A minibinder against a HEAT repeat protein from Actinomycetes

The starting design was a 65-residue minibinder that laid three strands across the helices of its target, a HEAT repeat protein from Actinomycetes. Nothing was measured experimentally; all structures and effects on binding were computational predictions.

Target sequence: MGSESVAVREVIANFAQWSADRRFSALRSLVPEDDDGPLLASFLLAVAADVSEDDLVRIEAVRVFEILQIDDDSLAERCRTALIHLARTDDDWDVRNAAGCAVFDLPGAERELETMRSMIAAEQEGFVRENVGAALDMFLRRRDSAWGVSDK

Starting design: MSEEPPKKKVIFEIDLNSPEWKEKFKEFLDTLEDLKENAEIVKVKEFIDYGRKYIRYTIVWREKQ

Folding the sequences together gives this model.
Amino acid sequence: MGSESVAVREVIANFAQWSADRRFSALRSLVPEDDDGPLLASFLLAVAADVSEDDLVRIEAVRVFEILQIDDDSLAERCRTALIHLARTDDDWDVRNAAGCAVFDLPGAERELETMRSMIAAEQEGFVRENVGAALDMFLRRRDSAWGVSDK
Amino acid sequence: MSEEPPKKKVIFEIDLNSPEWKEKFKEFLDTLEDLKENAEIVKVKEFIDYGRKYIRYTIVWREKQ
């Protein structure tokens, strides 16, 4: 059997032909298989970065990273870099908020702490600053608790 | 069929500041019980949004053929 989901390949192949509502629903329903990471990550980043795309579709593409398995360190770094770029620069505060929070779902997020602190400090939209700041704080607490719990 | 059916997912976001949080949590547990043999919680994420505390549960399953 193929290592990648037929549903993932069908979404990627047909996405541009669909309406915005259908593109949103497809992303919201999408469940990656373990092997889908490389192909799907590239696609999701392209959707998230597309300023001509519906903002809810862009945000939903970012949300898929919460359940995407990324095992390759180079790919994880590219995803973190791309999401940080969106979090710093996108004109849409909802996209900045979603992208900033999603960094902490990715492997290697601890390598971005100084960058994330700087980005949060520079953020002009107060509730984006609050939400991403809270995500950072919760990430740090999970890390500290995991050291205590994982010593078991 | 020789192929595995595609996975499906459902997301529960529970506002822990809401007086209705226990009812929402019960809905989550009922859903999980209904899907038990084929279901997996693949993500539990605590987050803050506009000063309120949430937990998001993502459940995935495959339908039986």

At one end of the interface, binder Lys7, Lys9 and Arg62 met the target stretch from Arg28 to Glu33. In the middle, the strands crossed target Ile67 and the mixed charges of Arg63, Glu66 and Asp105. At the other end, binder Ile48, Asp49 and Tyr50 lay against target Phe127, Asn131, Ala134 and Met138. Each new design was made from the best design so far and compared with it, and changes were kept only when it ranked better.

The first design changed aspartate 49 to histidine in the second strand, where the aspartate hydrogen-bonded to target Asn131. Predicted affinity stayed about the same. His49 lost that bond and only grazed target Asp94, while binder Ile11 and Lys45 gained packing against target Arg28 and Glu66, respectively. The bond was probably either minor or compensated.

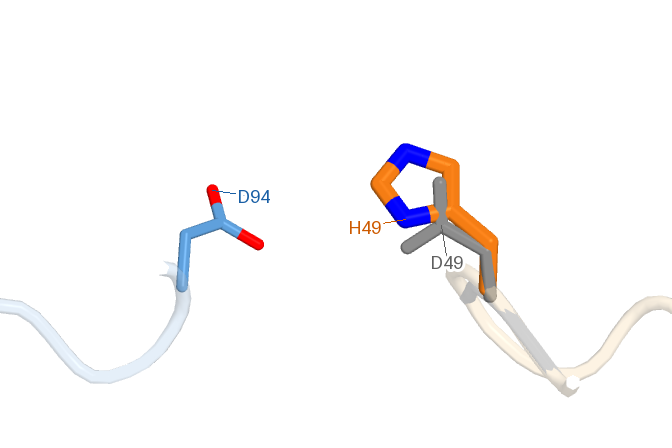
Aspartate 49 to histidine near target Asp94, with the old side chain gray, the new one orange and the target residue blue. Throughout, dashed lines are the polar contacts of just the one model drawn; the discussion ignores those that don't recur across predictions.

The next design combined lysine 7 to serine, glutamate 40 to asparagine and arginine 56 to glutamate. Lys7, in a loop, touched target Val31 and formed a salt bridge with Glu33, while Glu40 had no steady contact. Arg56, in the third strand, paired with target Glu66 but sat near the like charge of Arg63. The design ranked worse. No reliable pose emerged, and no single change could be blamed.

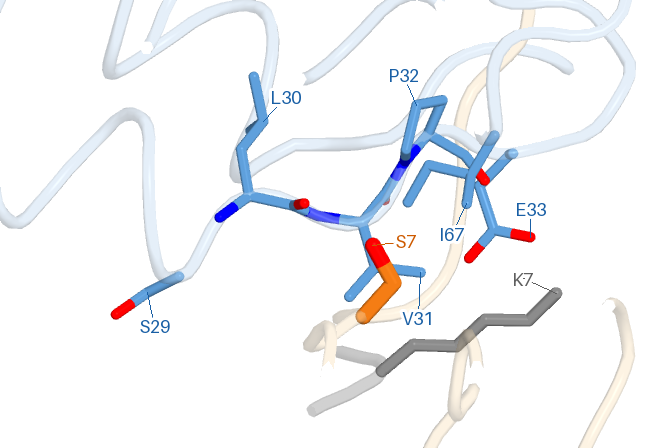
Lysine 7 to serine, with target Val31, Pro32 and Glu33.

Arginine 56 to glutamate was then joined by lysine 43 to glutamine and tyrosine 50 to lysine. Lys43, in the second strand, formed a salt bridge with target Asp105. Tyr50, in a loop, rested on target Phe127 and hydrogen-bonded through its backbone to Asn131. Computed binding went down. The binder's placement was uncertain, so lost aromatic packing was only one possible cause.

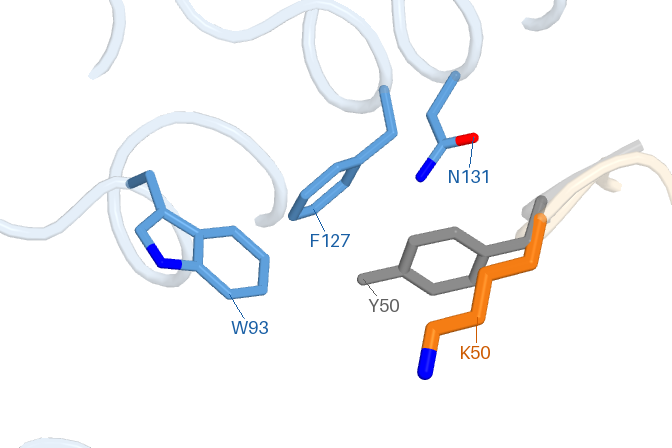
Tyrosine 50 to lysine, with target Trp93, Phe127 and Asn131.

Made alone, arginine 56 to glutamate reversed the charge facing target Arg63 and Glu66. The ranking hardly moved. Glu56 paired with Arg63 but now lay near Glu66, apparently trading one attraction and repulsion for another. The pose also shifted, separating binder Lys45 from target Asp105 and binder Tyr50 from target Phe127. By itself, this change did not account for the preceding losses.

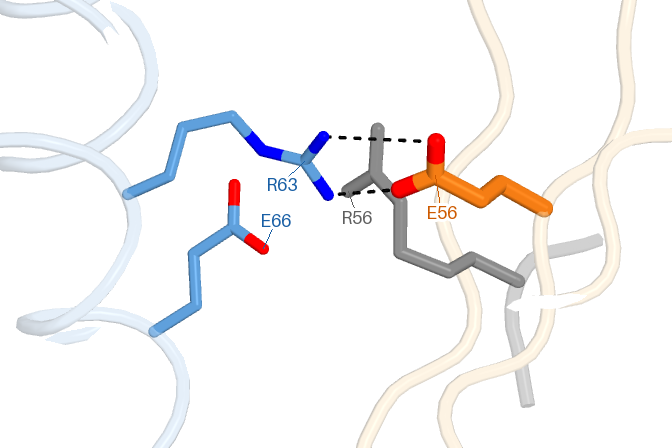
Arginine 56 to glutamate, with target Arg63 and Glu66.

Tyrosine 50 to methionine replaced the ring on target Phe127 with a flexible nonpolar chain. Computed binding was essentially unchanged. Met50 lay against target Trp93 and Phe127 and kept the backbone bond to Asn131, suggesting that this aromatic patch did not require a ring as its partner.

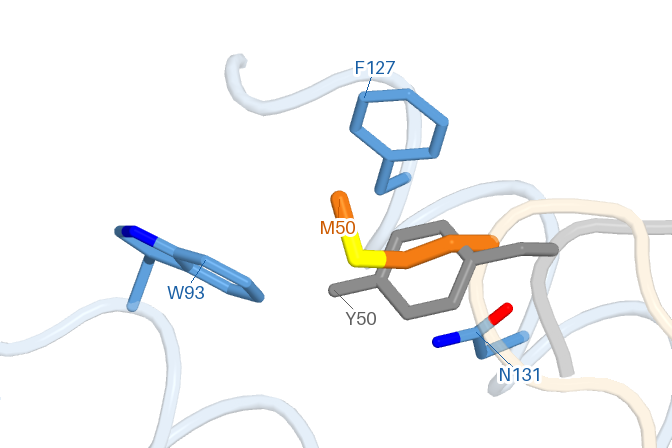
Tyrosine 50 to methionine, with target Trp93, Phe127 and Asn131.

Lysine 45 to glutamine neutralized a second-strand residue that bridged target Glu66 and Asp105. The design was predicted to bind more weakly. Its pose was unresolved, but the likely cost was charge: glutamine can form hydrogen bonds but not salt bridges.

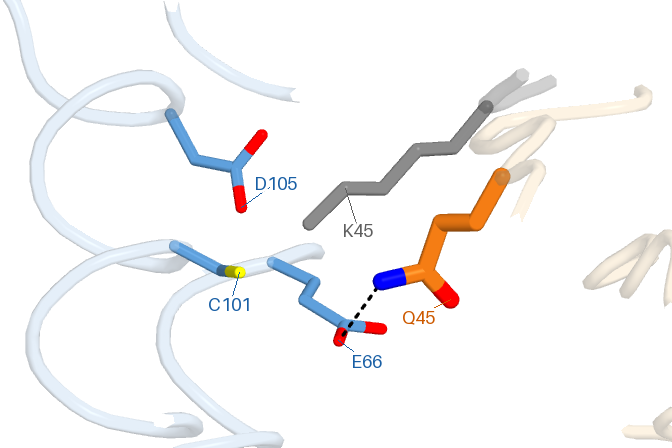
Lysine 45 to glutamine, with target Glu66, Cys101 and Asp105.

Another design carried lysine 9 to valine, lysine 43 to tyrosine and arginine 56 to tyrosine. Lys9, in the first strand, hydrogen-bonded to the backbone of target Arg28 and Leu30; the other two paired with target Asp105 and Glu66. Predicted affinity decreased sharply, and the binder could not be placed with confidence. A valine side chain cannot make those hydrogen bonds, though its share of the loss was unknown.

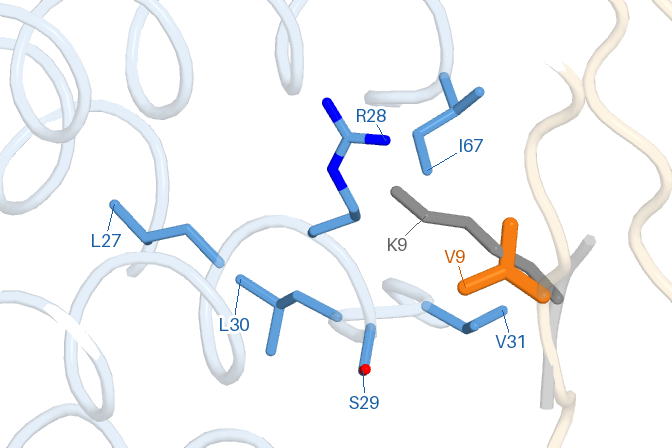
Lysine 9 to valine, with target Arg28, Ser29, Leu30 and Val31.

Lysine 7 to arginine, lysine 43 to methionine and arginine 56 to glutamate together altered the partners of target Glu33, Asp105 and Glu66. This design underperformed in silico. Without a dependable pose, contacts could not explain why.

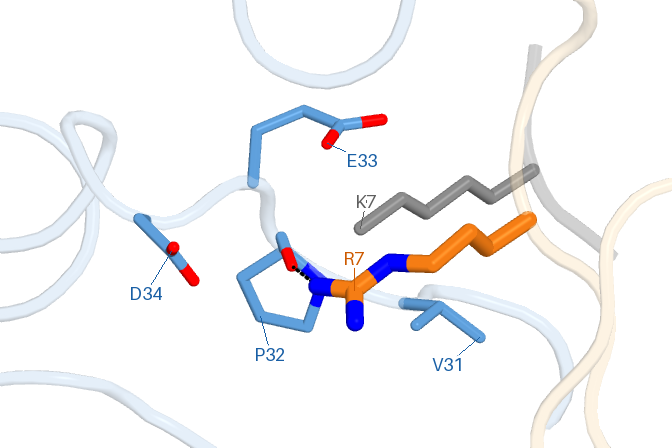
Lysine 7 to arginine, with target Val31 through Asp34.

Tyrosine 50 to histidine exchanged the ring beside target Phe127 for another. The design ranked worse and had no well-defined pose. Histidine is more polar than tyrosine or methionine, so this site probably favored nonpolar surface over aromaticity as such.

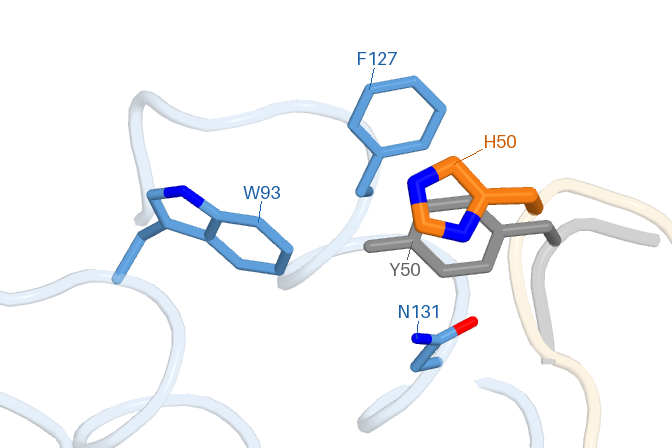
Tyrosine 50 to histidine, with target Trp93, Phe127 and Asn131.

In the binder's helix, glutamate 33 to isoleucine changed a residue with no steady target contact. Predicted affinity held about level, presumably because the isoleucine also stayed out of the interface.

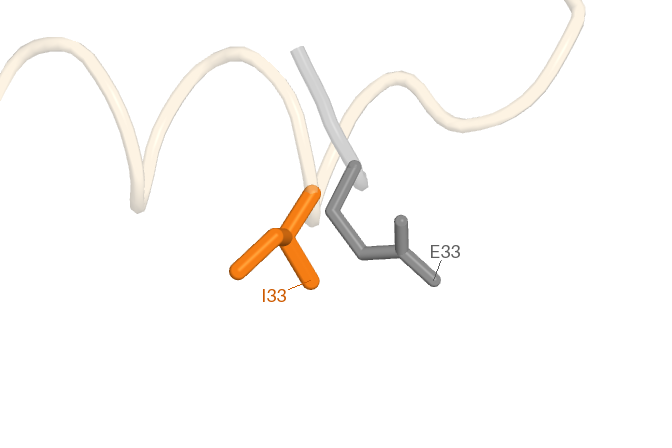
Binder glutamate 33 to isoleucine, with no target residue close enough to draw.

Isoleucine 48 to asparagine changed a second-strand residue that sat against target Ala134 and Met138. Computed binding went down. The pose was uncertain, but a polar amide was plausibly a poor match for these nonpolar side chains.

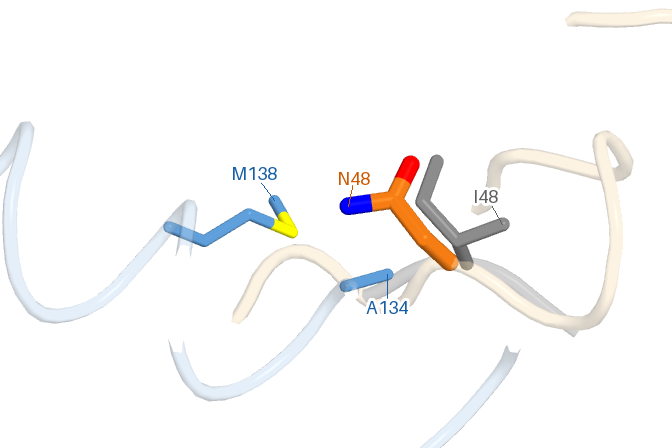
Isoleucine 48 to asparagine, with target Ala134 and Met138.

Lysine 43 to isoleucine replaced a partner of target Asp105 with a branched nonpolar residue. The design ranked far better and became the best design so far. Ile43 only brushed target Glu66 and Ile67, but the pose shifted. Binder Lys9 gained packing against target Ile67. Binder Lys7 traded its contact with target Val31 and salt bridge to Glu33 for a backbone hydrogen bond to Glu33 and a salt bridge to Asp34. Binder Lys45 lost its salt bridge to target Glu66 but kept the one to Asp105. The gain may have come from this reseating more than from direct contact. Glutamine, tyrosine and methionine had appeared here only alongside other changes, so they offered no clean comparison.

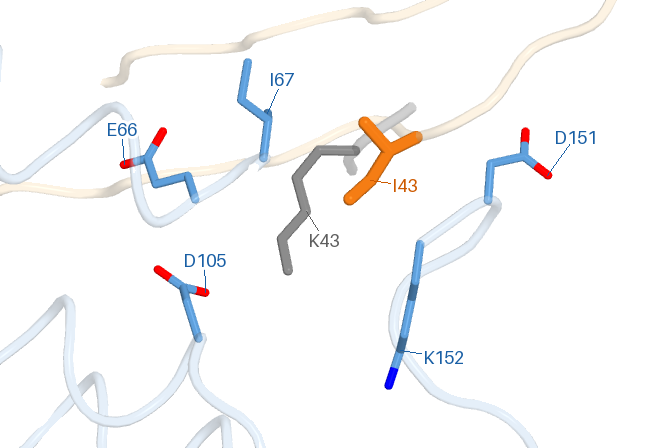
Lysine 43 to isoleucine, with target Glu66, Ile67 and Asp105.

With Ile43 carried forward, the next design combined phenylalanine 47 to glutamate, tyrosine 50 to isoleucine and arginine 56 to asparagine. In the shifted pose, Phe47 lay against target Arg63 and Cys101, and Tyr50 against target Glu130 and Ala134. Arg56 paired with target Glu60, near the like charges of Arg28 and Arg63. The design was predicted to bind much more weakly. Glu47 lost the ring's contacts and sat near target Glu66, Ile50 no longer reached target Ala134, and Asn56 touched target Arg63 but made no salt bridge. Repulsion between the glutamates and the lost contacts could all have contributed.

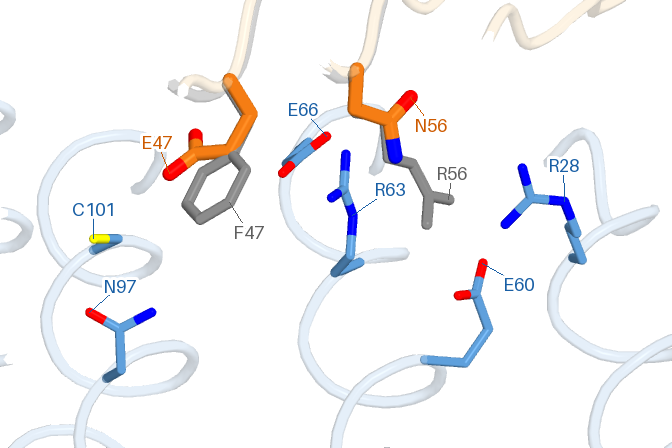
Phenylalanine 47 to glutamate and arginine 56 to asparagine, with target Glu60, Arg63, Glu66 and Cys101.

Lysine 7 to methionine, lysine 45 to methionine and valine 60 to leucine came next. The lysines paired with target Asp34 and Asp105, and Val60, in the third strand, touched target Ile67. Computed binding went down steeply, with no trustworthy pose. Removing the salt bridges was a plausible cause, although the larger leucine could also have mattered.

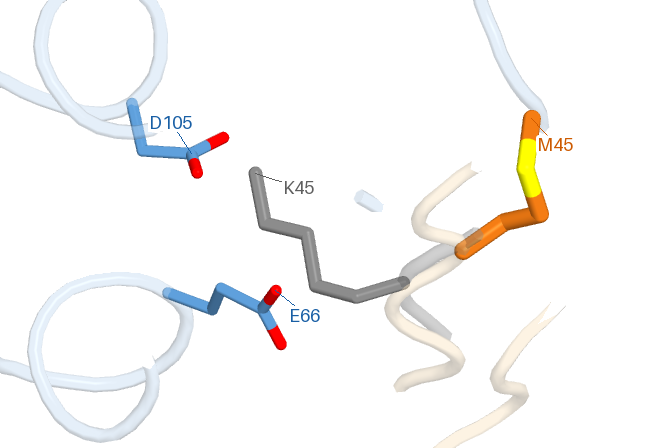
Lysine 45 to methionine, with target Glu66 and Asp105.

Another design combined glutamate 4 to lysine, lysine 7 to arginine and glutamate 13 to aspartate. Glu4, in the opening loop, had no steady contact, Lys7 engaged target Glu33 and Asp34, and Glu13, in the first strand, paired with target Arg28. It outperformed the best design so far in silico, and all three changes were kept. Lys4 formed a salt bridge with target Asp34. Arg7 retained the lysine's bonds, added a hydrogen bond to the backbone of target Pro32 and lay against Glu33 and Asp34. Asp13 still paired with target Arg28. Extra positive charge and arginine's broad hydrogen-bonding group probably suited the acidic target loop, but no change was tested alone.

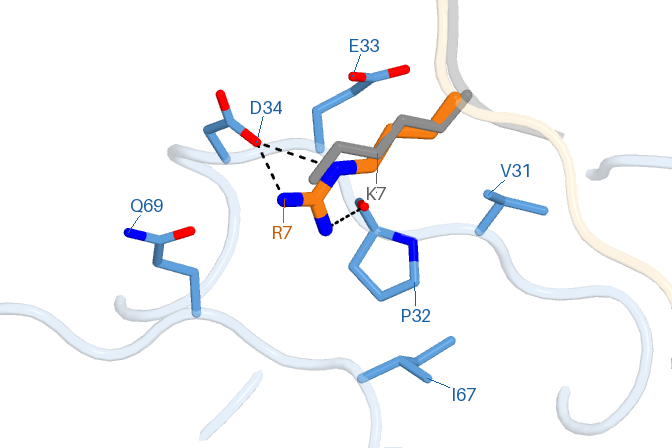
Lysine 7 to arginine, with target Pro32, Glu33 and Asp34.

Lysine 8 to methionine changed a first-strand residue that made only glancing contact with target Val31. Predicted affinity decreased greatly, and the model settled on no clear pose. So slight a contact did not explain the loss.

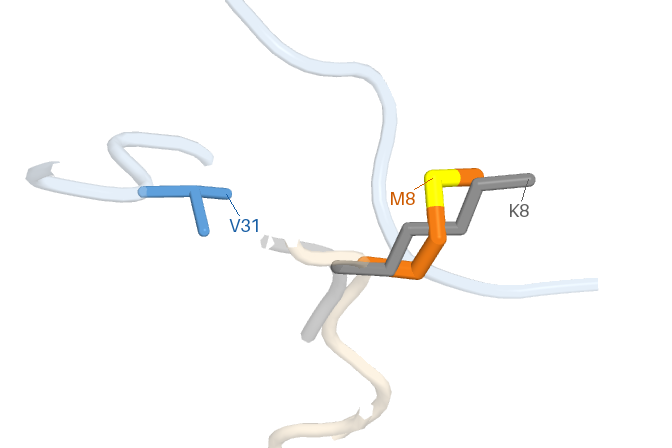
Lysine 8 to methionine, with target Val31.

The best design overall carried glutamate 4 to lysine, lysine 7 to arginine, glutamate 13 to aspartate and lysine 43 to isoleucine. It ranked far better than the start, and its interface was predicted with confidence.

Final design: MSEKPPRKKVIFDIDLNSPEWKEKFKEFLDTLEDLKENAEIVIVKEFIDYGRKYIRYTIVWREKQ

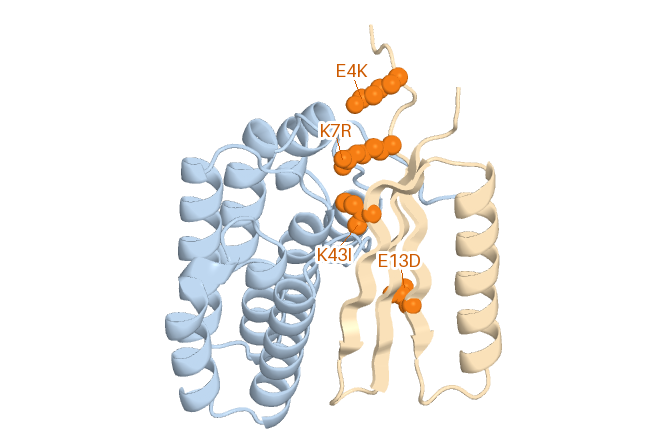
The final complex, with the target pale blue, the binder pale orange and side chains that differ from the start as orange spheres.

The predictions favored a binder that offered positive side chains at positions 4, 7 and 62 to target Asp34, and a lysine at 9 to the backbone of target Arg28 and Leu30. In the middle, they favored nonpolar Ile43 and Val60 against target Ile67, and Phe47 against target Arg63 and Cys101. Around these, binder Asp13, Lys45, Arg52 and Arg56 paired with target Arg28, Asp105, Asp94 and Glu60, respectively. At the far end, the starting pose favored nonpolar surface at binder positions 48 and 50, with tyrosine or methionine acceptable at 50. The predictions disfavored polar replacements at those two positions, neutralizing binder Lys45, and methionine in place of Lys8. Less certainly, since these changes came with others, they also disfavored losing Lys9 or placing an acid at 47.